Refining a nanobody against the iron donor protein CyaY

An arginine on a helix, close to a set of β-strands, is the landmark of this site on CyaY, an iron donor protein from Alphaproteobacteria. The binder is a nanobody, numbered sequentially along its chain rather than by an antibody scheme. All structures and outcomes here are computed, with the effect of each change inferred from a prediction rather than measured.

Target sequence: MGFKKGVQGVISLAMSTAPEKPPFDNFLEETFRFIQERLEEELGDTVEIDRTEDTLSIELEDGQHYYLSTMVIRESIGLSSPLSGRRTFYYDKEKNSWLSIRDNSDLYELLGEEFTTLCGATIRFD

Starting nanobody: QVQLQESGGGLVQPGGSLRLSCSASGSDVEDLVMGWYRQALGKQRELVANIFYQDRVRYIDSVKGRFTISRDNAKNMVYLQMNSLKPEDTAVYFCNAFDYSDDEFPDDADYWGQGTQVTVSS

This is the structural model for those sequences.
């Protein structure tokens, strides 16, 4: 479910009950879980990952650090990358992709390329 | 300091149309991520639409095909054209400016207008 650029189906299945978390909150949480699981699968204990409800912190062996945060109201993800700096991504449902507000670059492609560069192993989020 | 003022709200019948306007001062709208949000009574504020750099746009599913966000950089205005209005579109609509900058981590500045009421009722 989380392997095809997020868990789009969760949004369409959201049920209205009060009180409840917004359906997009759940989608953001599943997106971070997917990223964490892929990195742990490929990198094992060479990466240290700390995930909360609304953040994902990734530390590499050389001390370089990635931060992702949810922006629930704006339905977006903020990224702080040691290589490419700060970017904000929105979800484009038609493309089933997280796209940069700046230039429509794809979050998963960016992360895959950067982690592959930093870690010397091919890492993909597909 | 960015200041935003909405206008164009009102009472409209189902199937009708309204055009909301947002006047900005203190910064150019072309340099900001602009958006419309709405808050229905008893609910959380939710995104409706964004207009990003180079006029790239995003809409939530419930308004796609019915609403159009646009801006006029010369007038420093942002608009929301709302067509085929439904009772569930009833809410206070807020203009938002998000001052995204590579230098402002993680507390990007958000600016909000005071809101304009849209009521869709027969």
């Amino acid at each position: 479910m989380g392997f095809k650029k997020g868990v789009q189906g969760v949004i369409s299945l959201a049920m209205s009950t009060a009180p409840e978390k917004p359906p997009f909150d759940n989608f953001l949480e599943e997106t971070f879980r997917f990223i964490q699981e892929r990195l742990e699968e490929e990198l094992g204990d060479t990466v240290e990952i700390d995930r909360t409800e609304d953040t994902l912190s990734i530390e590499l062996e050389d001390g370089q650090h990635y931060y992702l945060s949810t922006m629930v109201i704006r339905e977006s993800i903020g990224l702080s990358s040691p290589l490419s700096g700060r970017r904000t991504f929105y979800y484009d449902k038609e493309k089933n992709s997280w796209l940069s507000i700046r230039d429509n670059s794809d979050l998963y492609e960016l992360l895959g390329e950067e982690f592959t560069t930093l870690c010397g192993a091919t890492i993909r989020f597909d | 300091q960015v200041q935003l003022q909405e206008s164009g709200g009102g009472l409209v019948q189902p199937g009708g149309s309204l055009r909301l306007s947002c006047s900005a001062s203190g910064s150019d709208v072309e340099d900001l991520v602009m958006g419309w949000y709405r808050q229905a009574l008893g609910k959380q504020r939710e995104l409706v639409a964004n207009i990003f750099y180079q006029d790239r746009v995003r809409y939530i599913d419930s308004v796609k095909g019915r609403f159009t966000i646009s801006r006029d950089n010369a007038k420093n205005m942002v608009y929301l054209q709302m067509n085929s209005l439904k009772p569930e579109d009833t809410a206070v609509y807020f203009c938002n400016a998000f001052d995204y900058s590579d230098d402002e981590f993680p507390d990007d500045a958000d600016y909000w207008g005071q809101g304009t009421q849209v009521t869709v009722s027969s």

That arginine, Arg74, initially meets Asn96, Phe98 and Asp110 of the nanobody's CDR3 loop. CDR2 lies against the target's Tyr90 and Ile101, and the framework reaches its Ile73, Lys93 and Glu94. Below, substituted residues always belong to the nanobody and their contact partners to the target. Each trial starts from, and is compared with, the best design so far.

The first trial is Tyr100→Asp in CDR3. The tyrosine hydrogen-bonds to the Arg86 backbone and rests against Arg87, Thr88, Ile101 and Arg102. The substitution is expected to enhance affinity greatly, and it is kept. The aspartate forms a salt bridge with Arg102 and a hydrogen bond to Thr88 while still touching Ile101. A short acidic side chain probably suits this positively charged patch better than a bulky ring.

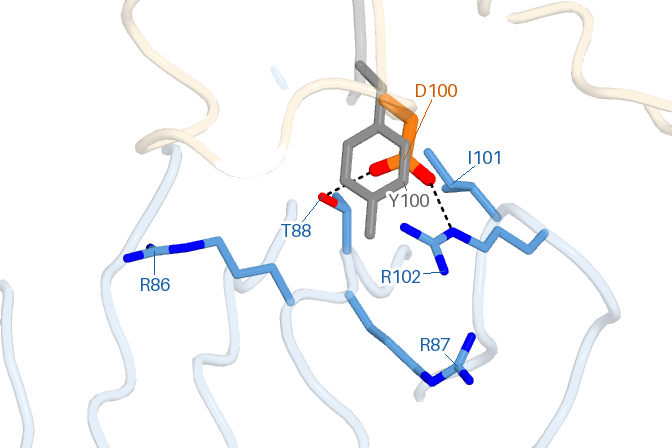
Tyr100→Asp near the target's Thr88, Ile101 and Arg102, with the old side chain gray, the new one orange and target residues blue. Here and below, any dashes link polar atoms that lie close in one sampled model; the text goes by what most predictions agree on, which may be fewer bonds.

Next come Glu30→Ser, Phe52→Thr, Tyr53→Lys and Phe98→Glu. Glu30 has no stable partner, but Phe52 covers Tyr90 and Ile101, Tyr53 touches Ile101 and Arg102, and Phe98 meets Arg74, Thr88 and Ile101. By the model, this variant is far less likely to bind, and it cannot be placed reliably on the target. Stripping away the aromatic rings plausibly removes too much packing.

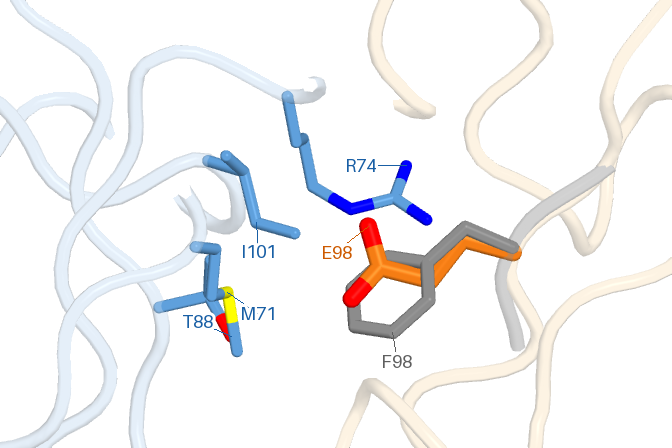
Phe98→Glu overlaid on the earlier pose, near the target's Arg74, Thr88 and Ile101.

Arg58→Lys is then paired with Phe105→Trp. Arg58, in CDR2, hydrogen-bonds to the backbone of Arg74 and Glu75 and leans on Tyr90, whereas Phe105, in CDR3, now lacks a lasting contact. The pair is expected to enhance affinity and is carried forward. Lys58 makes a salt bridge with Glu75. Trp105 spreads over Met71, Gly78, Leu79 and Arg86 and hydrogen-bonds to Thr88. Covering that strand surface may help, though either substitution could be responsible.

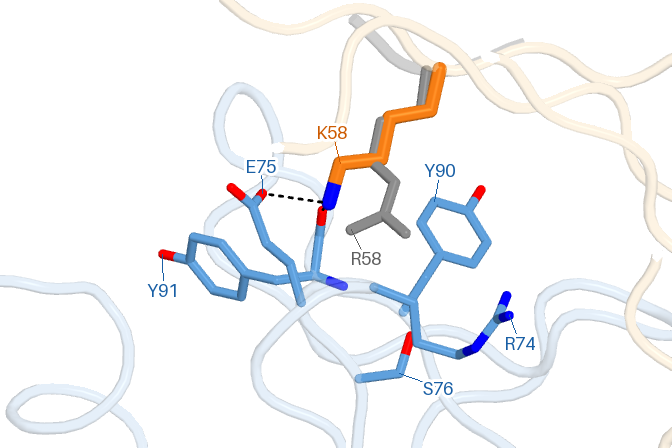
Arg58→Lys beside the target's Arg74, Glu75, Tyr90 and Tyr91.

The following trial combines Asn50→Tyr, Tyr53→His, Lys58→Ile and Ser101→Leu. Asn50 only grazes Arg74, Tyr53 lies against Ile101 and Arg102, Lys58 pairs with Glu75, and Ser101 makes a backbone hydrogen bond to Arg86. Predicted affinity falls sharply. Tyr50 gains packing against Arg74 and Tyr90, and His53 and Leu101 touch Arg102, but the salt bridges to Glu75 and Glu94 disappear. The added bulk may unsettle the fit.

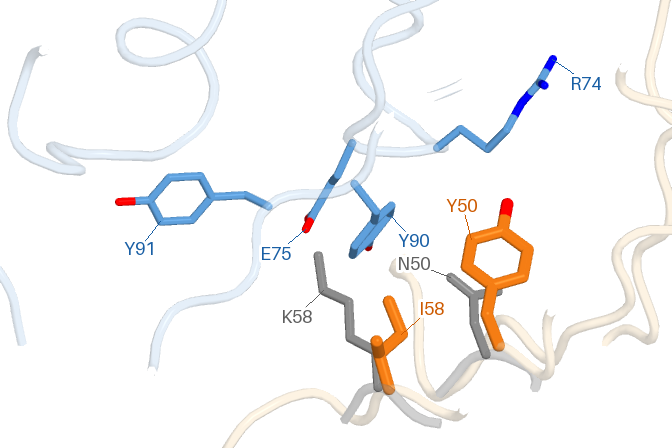
Lys58→Ile and Asn50→Tyr near the target's Arg74, Glu75 and Tyr90.

Asn50→Gln, Phe52→Met, Asn96→Gly and Asp100→Gln are tried together. Asn50 and Asn96 sit at Arg74, the latter with a hydrogen bond, while Phe52 covers Tyr90 and Ile101 and Asp100 pairs with Arg102. The model finds binding much less likely and settles on no clear arrangement. Neutral glutamine cannot make the salt bridge, which is one possible cause.

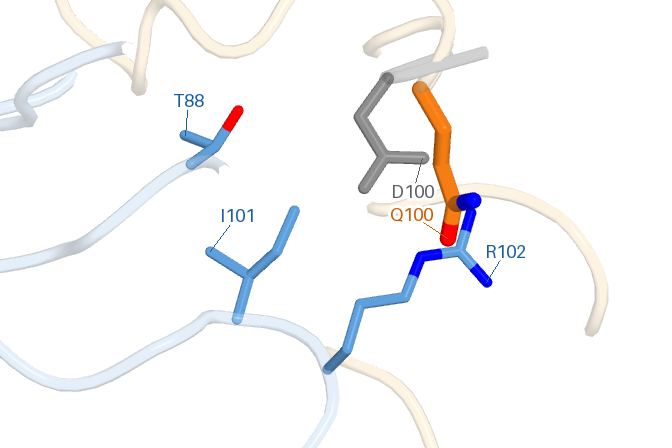
Asp100→Gln overlaid on the earlier pose, near the target's Thr88, Ile101 and Arg102.

Another set is Val33→Trp, Tyr53→Glu, Lys58→Arg and Pro106→Leu. Val33, in CDR1, touches Ile101, as does Tyr53. Lys58 pairs with Glu75, and Pro106 brushes Ser69 and Met71. These substitutions are expected to reduce affinity. Trp33 reaches Arg74, Ser76 and Thr88, and Glu53 forms a salt bridge with Arg102, but the nanobody's Phe98 loses Thr88 and Ile101. The tryptophan may be crowding its neighbor out.

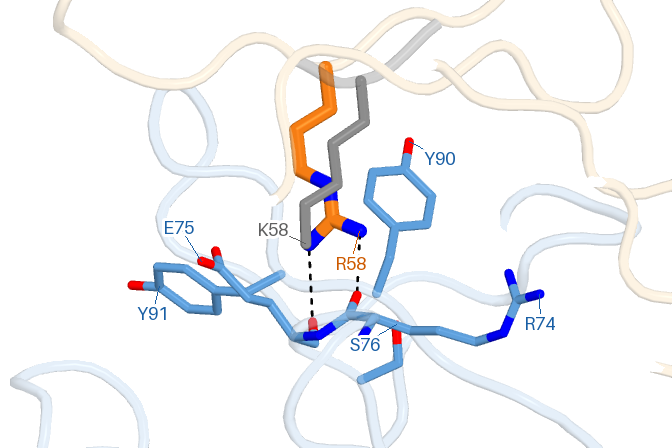
Lys58→Arg beside the target's Arg74, Glu75 and Tyr90.

Asp110→Arg, on its own, replaces a CDR3 residue that forms a salt bridge with Arg74. A large drop in affinity is predicted. Arg110 finds no stable partner, and other CDR3 contacts with Arg86 and Ile101 slip. The reversed charge probably turns attraction to Arg74 into repulsion.

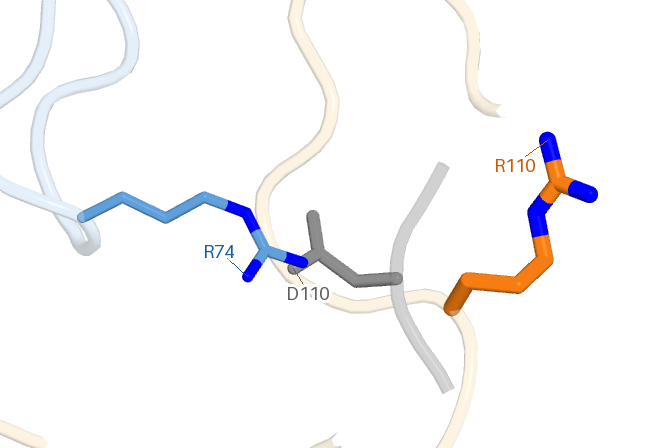
Asp110→Arg near the target's Arg74.

The next trial brings Arg56→Ile, Lys58→Arg, Asn96→Tyr and Pro106→Asp. Arg56 hydrogen-bonds to Asn104 and the backbone of Ile101 and Arg102. Lys58 pairs with Glu75, Asn96 bonds to Arg74, and Pro106 skims Ser69 and Met71. This design is more likely to bind, by the model, and becomes the best design so far. Ile56 nestles against the target's Tyr90, Asp103 and Asn104, and Arg58 regains its backbone hydrogen bonds, while Tyr96 and Asp106 make only glancing contact. Nonpolar packing at Tyr90 and a more negative charge may both contribute, but neither is isolated.

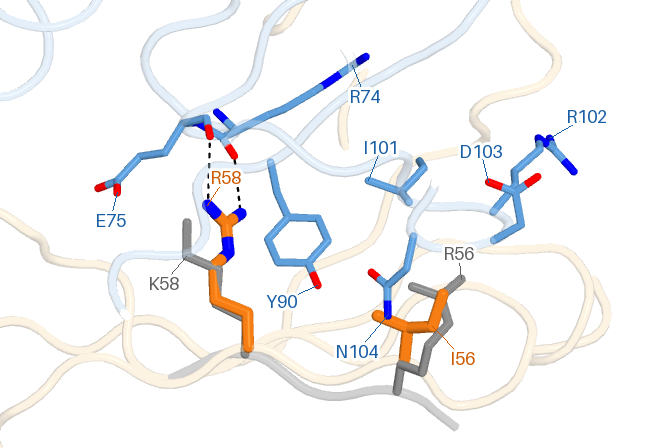
Arg56→Ile and Lys58→Arg around the target's Arg74, Glu75, Tyr90 and Asn104.

Trp105→Phe is tested alone. The tryptophan now spans Tyr67, Ser69, Met71, Gly78, Leu79, Ser80 and Arg86. Predicted affinity is essentially unchanged, so tryptophan stays. Phenylalanine covers the same patch apart from Tyr67 and Ser80, and the nanobody's Asp103 and Asp107 gain contact with Arg74. The smaller ring appears sufficient.

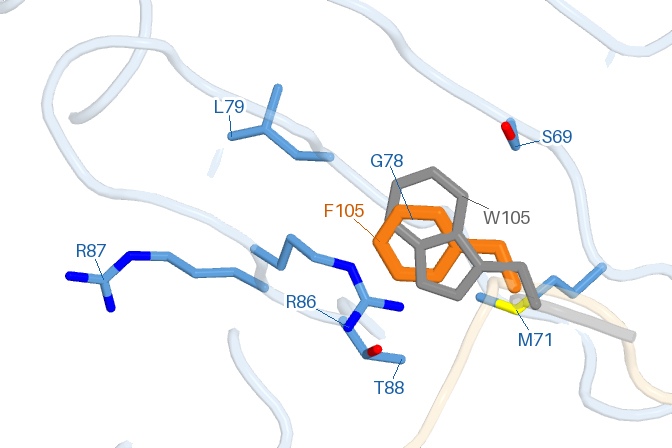
Trp105→Phe against the target's Ser69, Met71, Gly78, Leu79 and Arg86.

Arg58→Ile, Asp100→Tyr, Ser101→Tyr and Trp105→Met follow. Arg58 holds the backbone of Arg74 and Glu75, Asp100 links Thr88 and Arg102, Ser101 grazes Arg102, and Trp105 covers the patch around Met71. Binding becomes far less likely in the model, which yields no dependable complex. Undoing the first trial's gain at position 100 probably accounts for part of this.

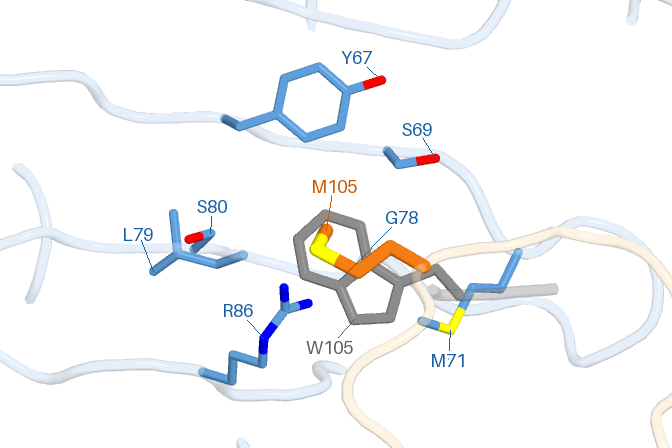
Trp105→Met near the target's Tyr67, Met71, Leu79 and Arg86.

Now Tyr53→Phe, Tyr96→Asn, Phe98→Trp and Trp105→Phe are combined. Tyr53 lies against Ile101 and Arg102, Tyr96 brushes Ile73 and Arg74, Phe98 rests on Arg74, and Trp105 covers the Met71 patch. The model expects enhanced affinity, and the whole set is retained. Phe53 keeps the tyrosine's contacts, Asn96 has no steady partner, and Phe105 covers most of its patch. Trp98 reaches Thr88 as well as Arg74, and the nanobody's Asp106 gains a backbone hydrogen bond to Arg74. Since Trp105→Phe was neutral alone, the larger ring at 98 is a plausible but unproven contributor.

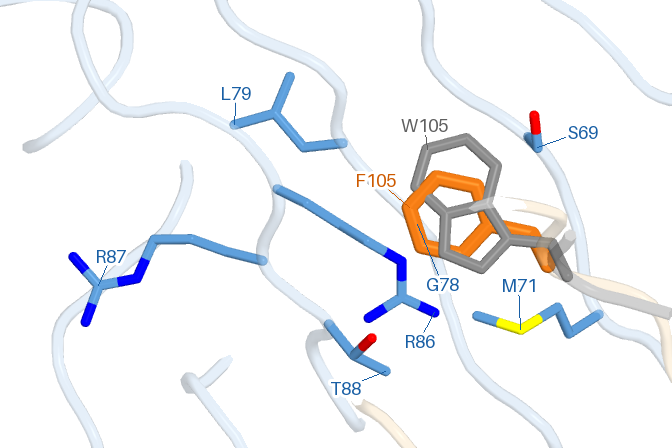
Trp105→Phe among the target's Ser69, Met71, Leu79 and Arg86.

Asp107→Ser and Asp110→Phe alter CDR3 residues that both form salt bridges with Arg74. Asp107 also touches Met71 and hydrogen-bonds to the backbone of Val72 and Ile73. The variant is less likely to bind, by the model. Ser107 manages a backbone hydrogen bond to Arg74, and Phe110 settles against Ile73 and Arg74, but these apparently do not make up for the lost charges.

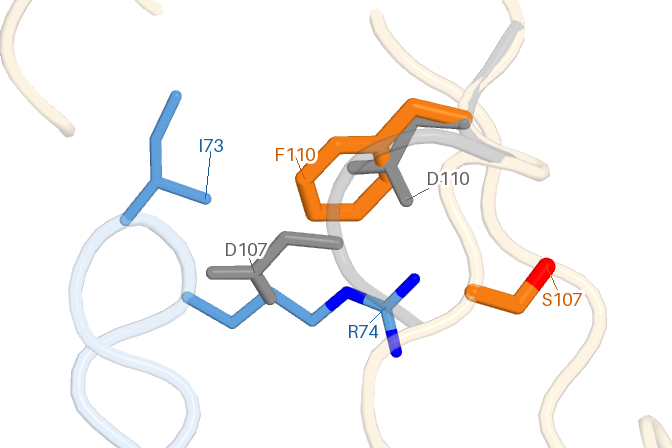
Asp107→Ser and Asp110→Phe at the target's Ile73 and Arg74, with the old binder overlaid on the new pose.

The next substitutions are Phe52→Thr, Trp98→Glu, Asp100→Ala and Asp107→Glu. The rings lie on Tyr90 and Ile101 and on Arg74 and Thr88, respectively, and the aspartates pair with Arg102 and Arg74. Together they are expected to reduce affinity severely, and no trustworthy placement emerges. With so much of the interface altered, the cause cannot be narrowed down.

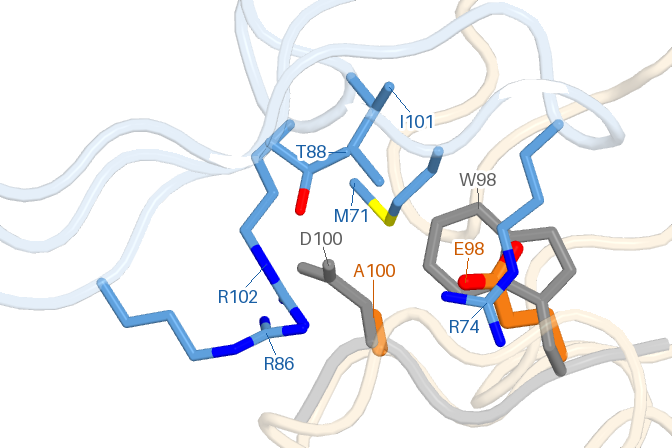
Trp98→Glu and Asp100→Ala overlaid on the earlier pose, near the target's Arg74, Thr88 and Arg102.

Arg58→Ala shortens the side chain that hydrogen-bonds to the backbone of Arg74 and Glu75 and leans on Tyr90. The model rates binding about as likely as before, and arginine stays. Alanine keeps only the Tyr90 contact, so those hydrogen bonds seem to add little, perhaps because water can replace them.

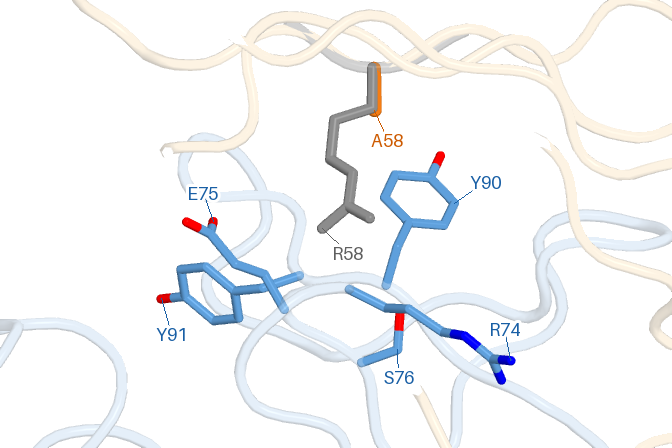
Arg58→Ala beside the target's Arg74, Glu75 and Tyr90.

Phe52→Leu, Ile56→Val, Arg58→Ser and Asp103→Phe are made together. The old CDR2 residues all touch Tyr90, with Phe52 also on Ile101, and the nanobody's Asp103 skims Arg86. Expected affinity is much lower. Leu52 keeps its partners and Phe103 gains Met71, but Val56 no longer reaches the target's Asp103 and Asn104, and Ser58 loses contact. Hydrogen bonds to Ile73, Thr88 and Ile101 also vanish, suggesting that the smaller CDR2 side chains loosen the fit.

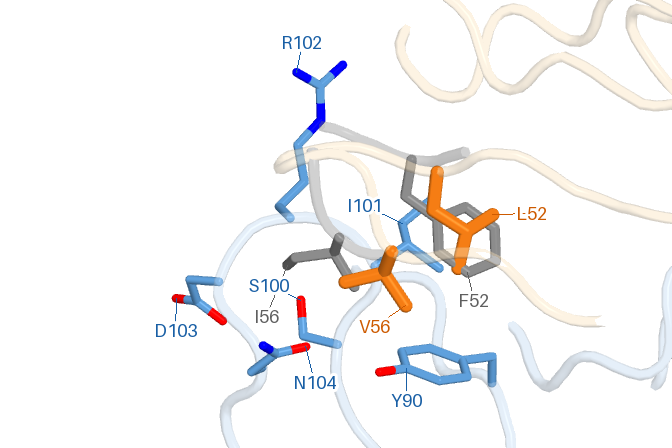
Ile56→Val and Phe52→Leu near the target's Tyr90, Ile101 and Asn104.

Then come Arg58→Asn, Asp100→Gly, Phe105→Leu and Asp107→Thr. Arg58 bonds to the backbone around Glu75, the aspartates pair with Arg102 and Arg74, and Phe105 covers the Met71 patch. By the model, the result is far less likely to bind. Asn58 still touches Tyr90, but Gly100 and Thr107 hardly reach the target, and Leu105 meets only Tyr67. Given the tolerance for alanine at 58, the CDR3 losses are the likelier cause.

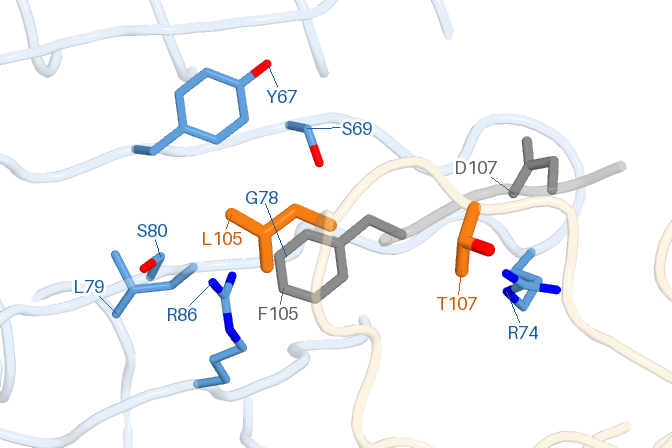
Phe105→Leu and Asp107→Thr near the target's Tyr67, Arg74, Leu79 and Arg86.

A further trial joins Phe52→His, Asp100→Glu, Ser101→Gly and Asp110→Ile. Phe52 covers Tyr90 and Ile101, Asp100 pairs with Arg102, Ser101 lightly touches it, and Asp110 pairs with Arg74. The combination is expected to reduce affinity greatly, and its position on the target is uncertain. Glutamate preserves the charge at 100, so its extra length or the accompanying changes may be to blame.

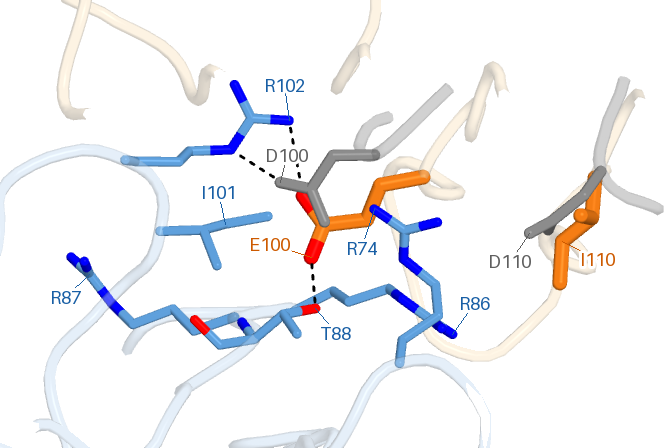
Asp100→Glu and Asp110→Ile overlaid on the earlier pose, near the target's Arg74, Thr88 and Arg102.

Phe53→Thr is paired with Trp98→Glu. Phe53 lies against Ile101 and Arg102, with a backbone hydrogen bond to Ile101, and Trp98 rests on Arg74 and Thr88. The model makes binding far less likely and offers no reliable complex. Glutamate could in principle pair with Arg74, but charge seems unable to compensate for losing both rings.

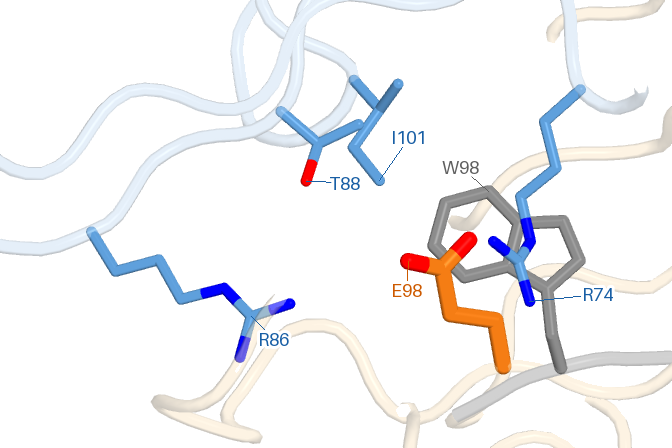
Trp98→Glu overlaid on the earlier pose, near the target's Arg74 and Thr88.

The overall best is the design that introduced Phe53 and Trp98. It differs from the start by Tyr53→Phe, Arg56→Ile, Phe98→Trp, Tyr100→Asp and Pro106→Asp. Its interface is modelled with confidence, and its predicted affinity is much higher than that of the starting nanobody.

Final nanobody: QVQLQESGGGLVQPGGSLRLSCSASGSDVEDLVMGWYRQALGKQRELVANIFFQDIVRYIDSVKGRFTISRDNAKNMVYLQMNSLKPEDTAVYFCNAWDDSDDEFDDDADYWGQGTQVTVSS

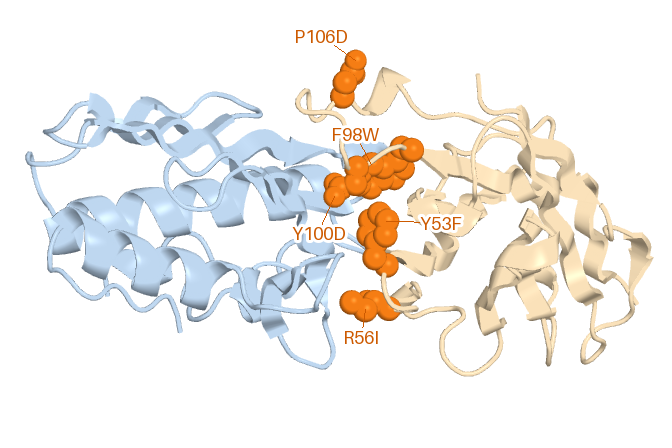
The final complex, with the target pale blue, the nanobody pale orange and side chains that differ from the start as orange spheres.

Against this target, the predictions favor aspartates facing the arginines, with aromatic rings packed alongside. The clearest evidence is for the nanobody's Asp100, which meets the target's Arg102 and Thr88, and Asp110, which meets Arg74 with support from Asp107. Grouped substitutions point to rings at nanobody positions 52 and 53 over the target's Tyr90 and Ile101, tryptophan at 98 against Arg74, and isoleucine at 56 beside Tyr90. Position 105 accepts phenylalanine or tryptophan on the Met71 patch, and position 58 tolerates even alanine. The predictions argue against a positive charge at 110, removing the aspartates that face Arg74 and Arg102, and trading the central rings for small or charged side chains.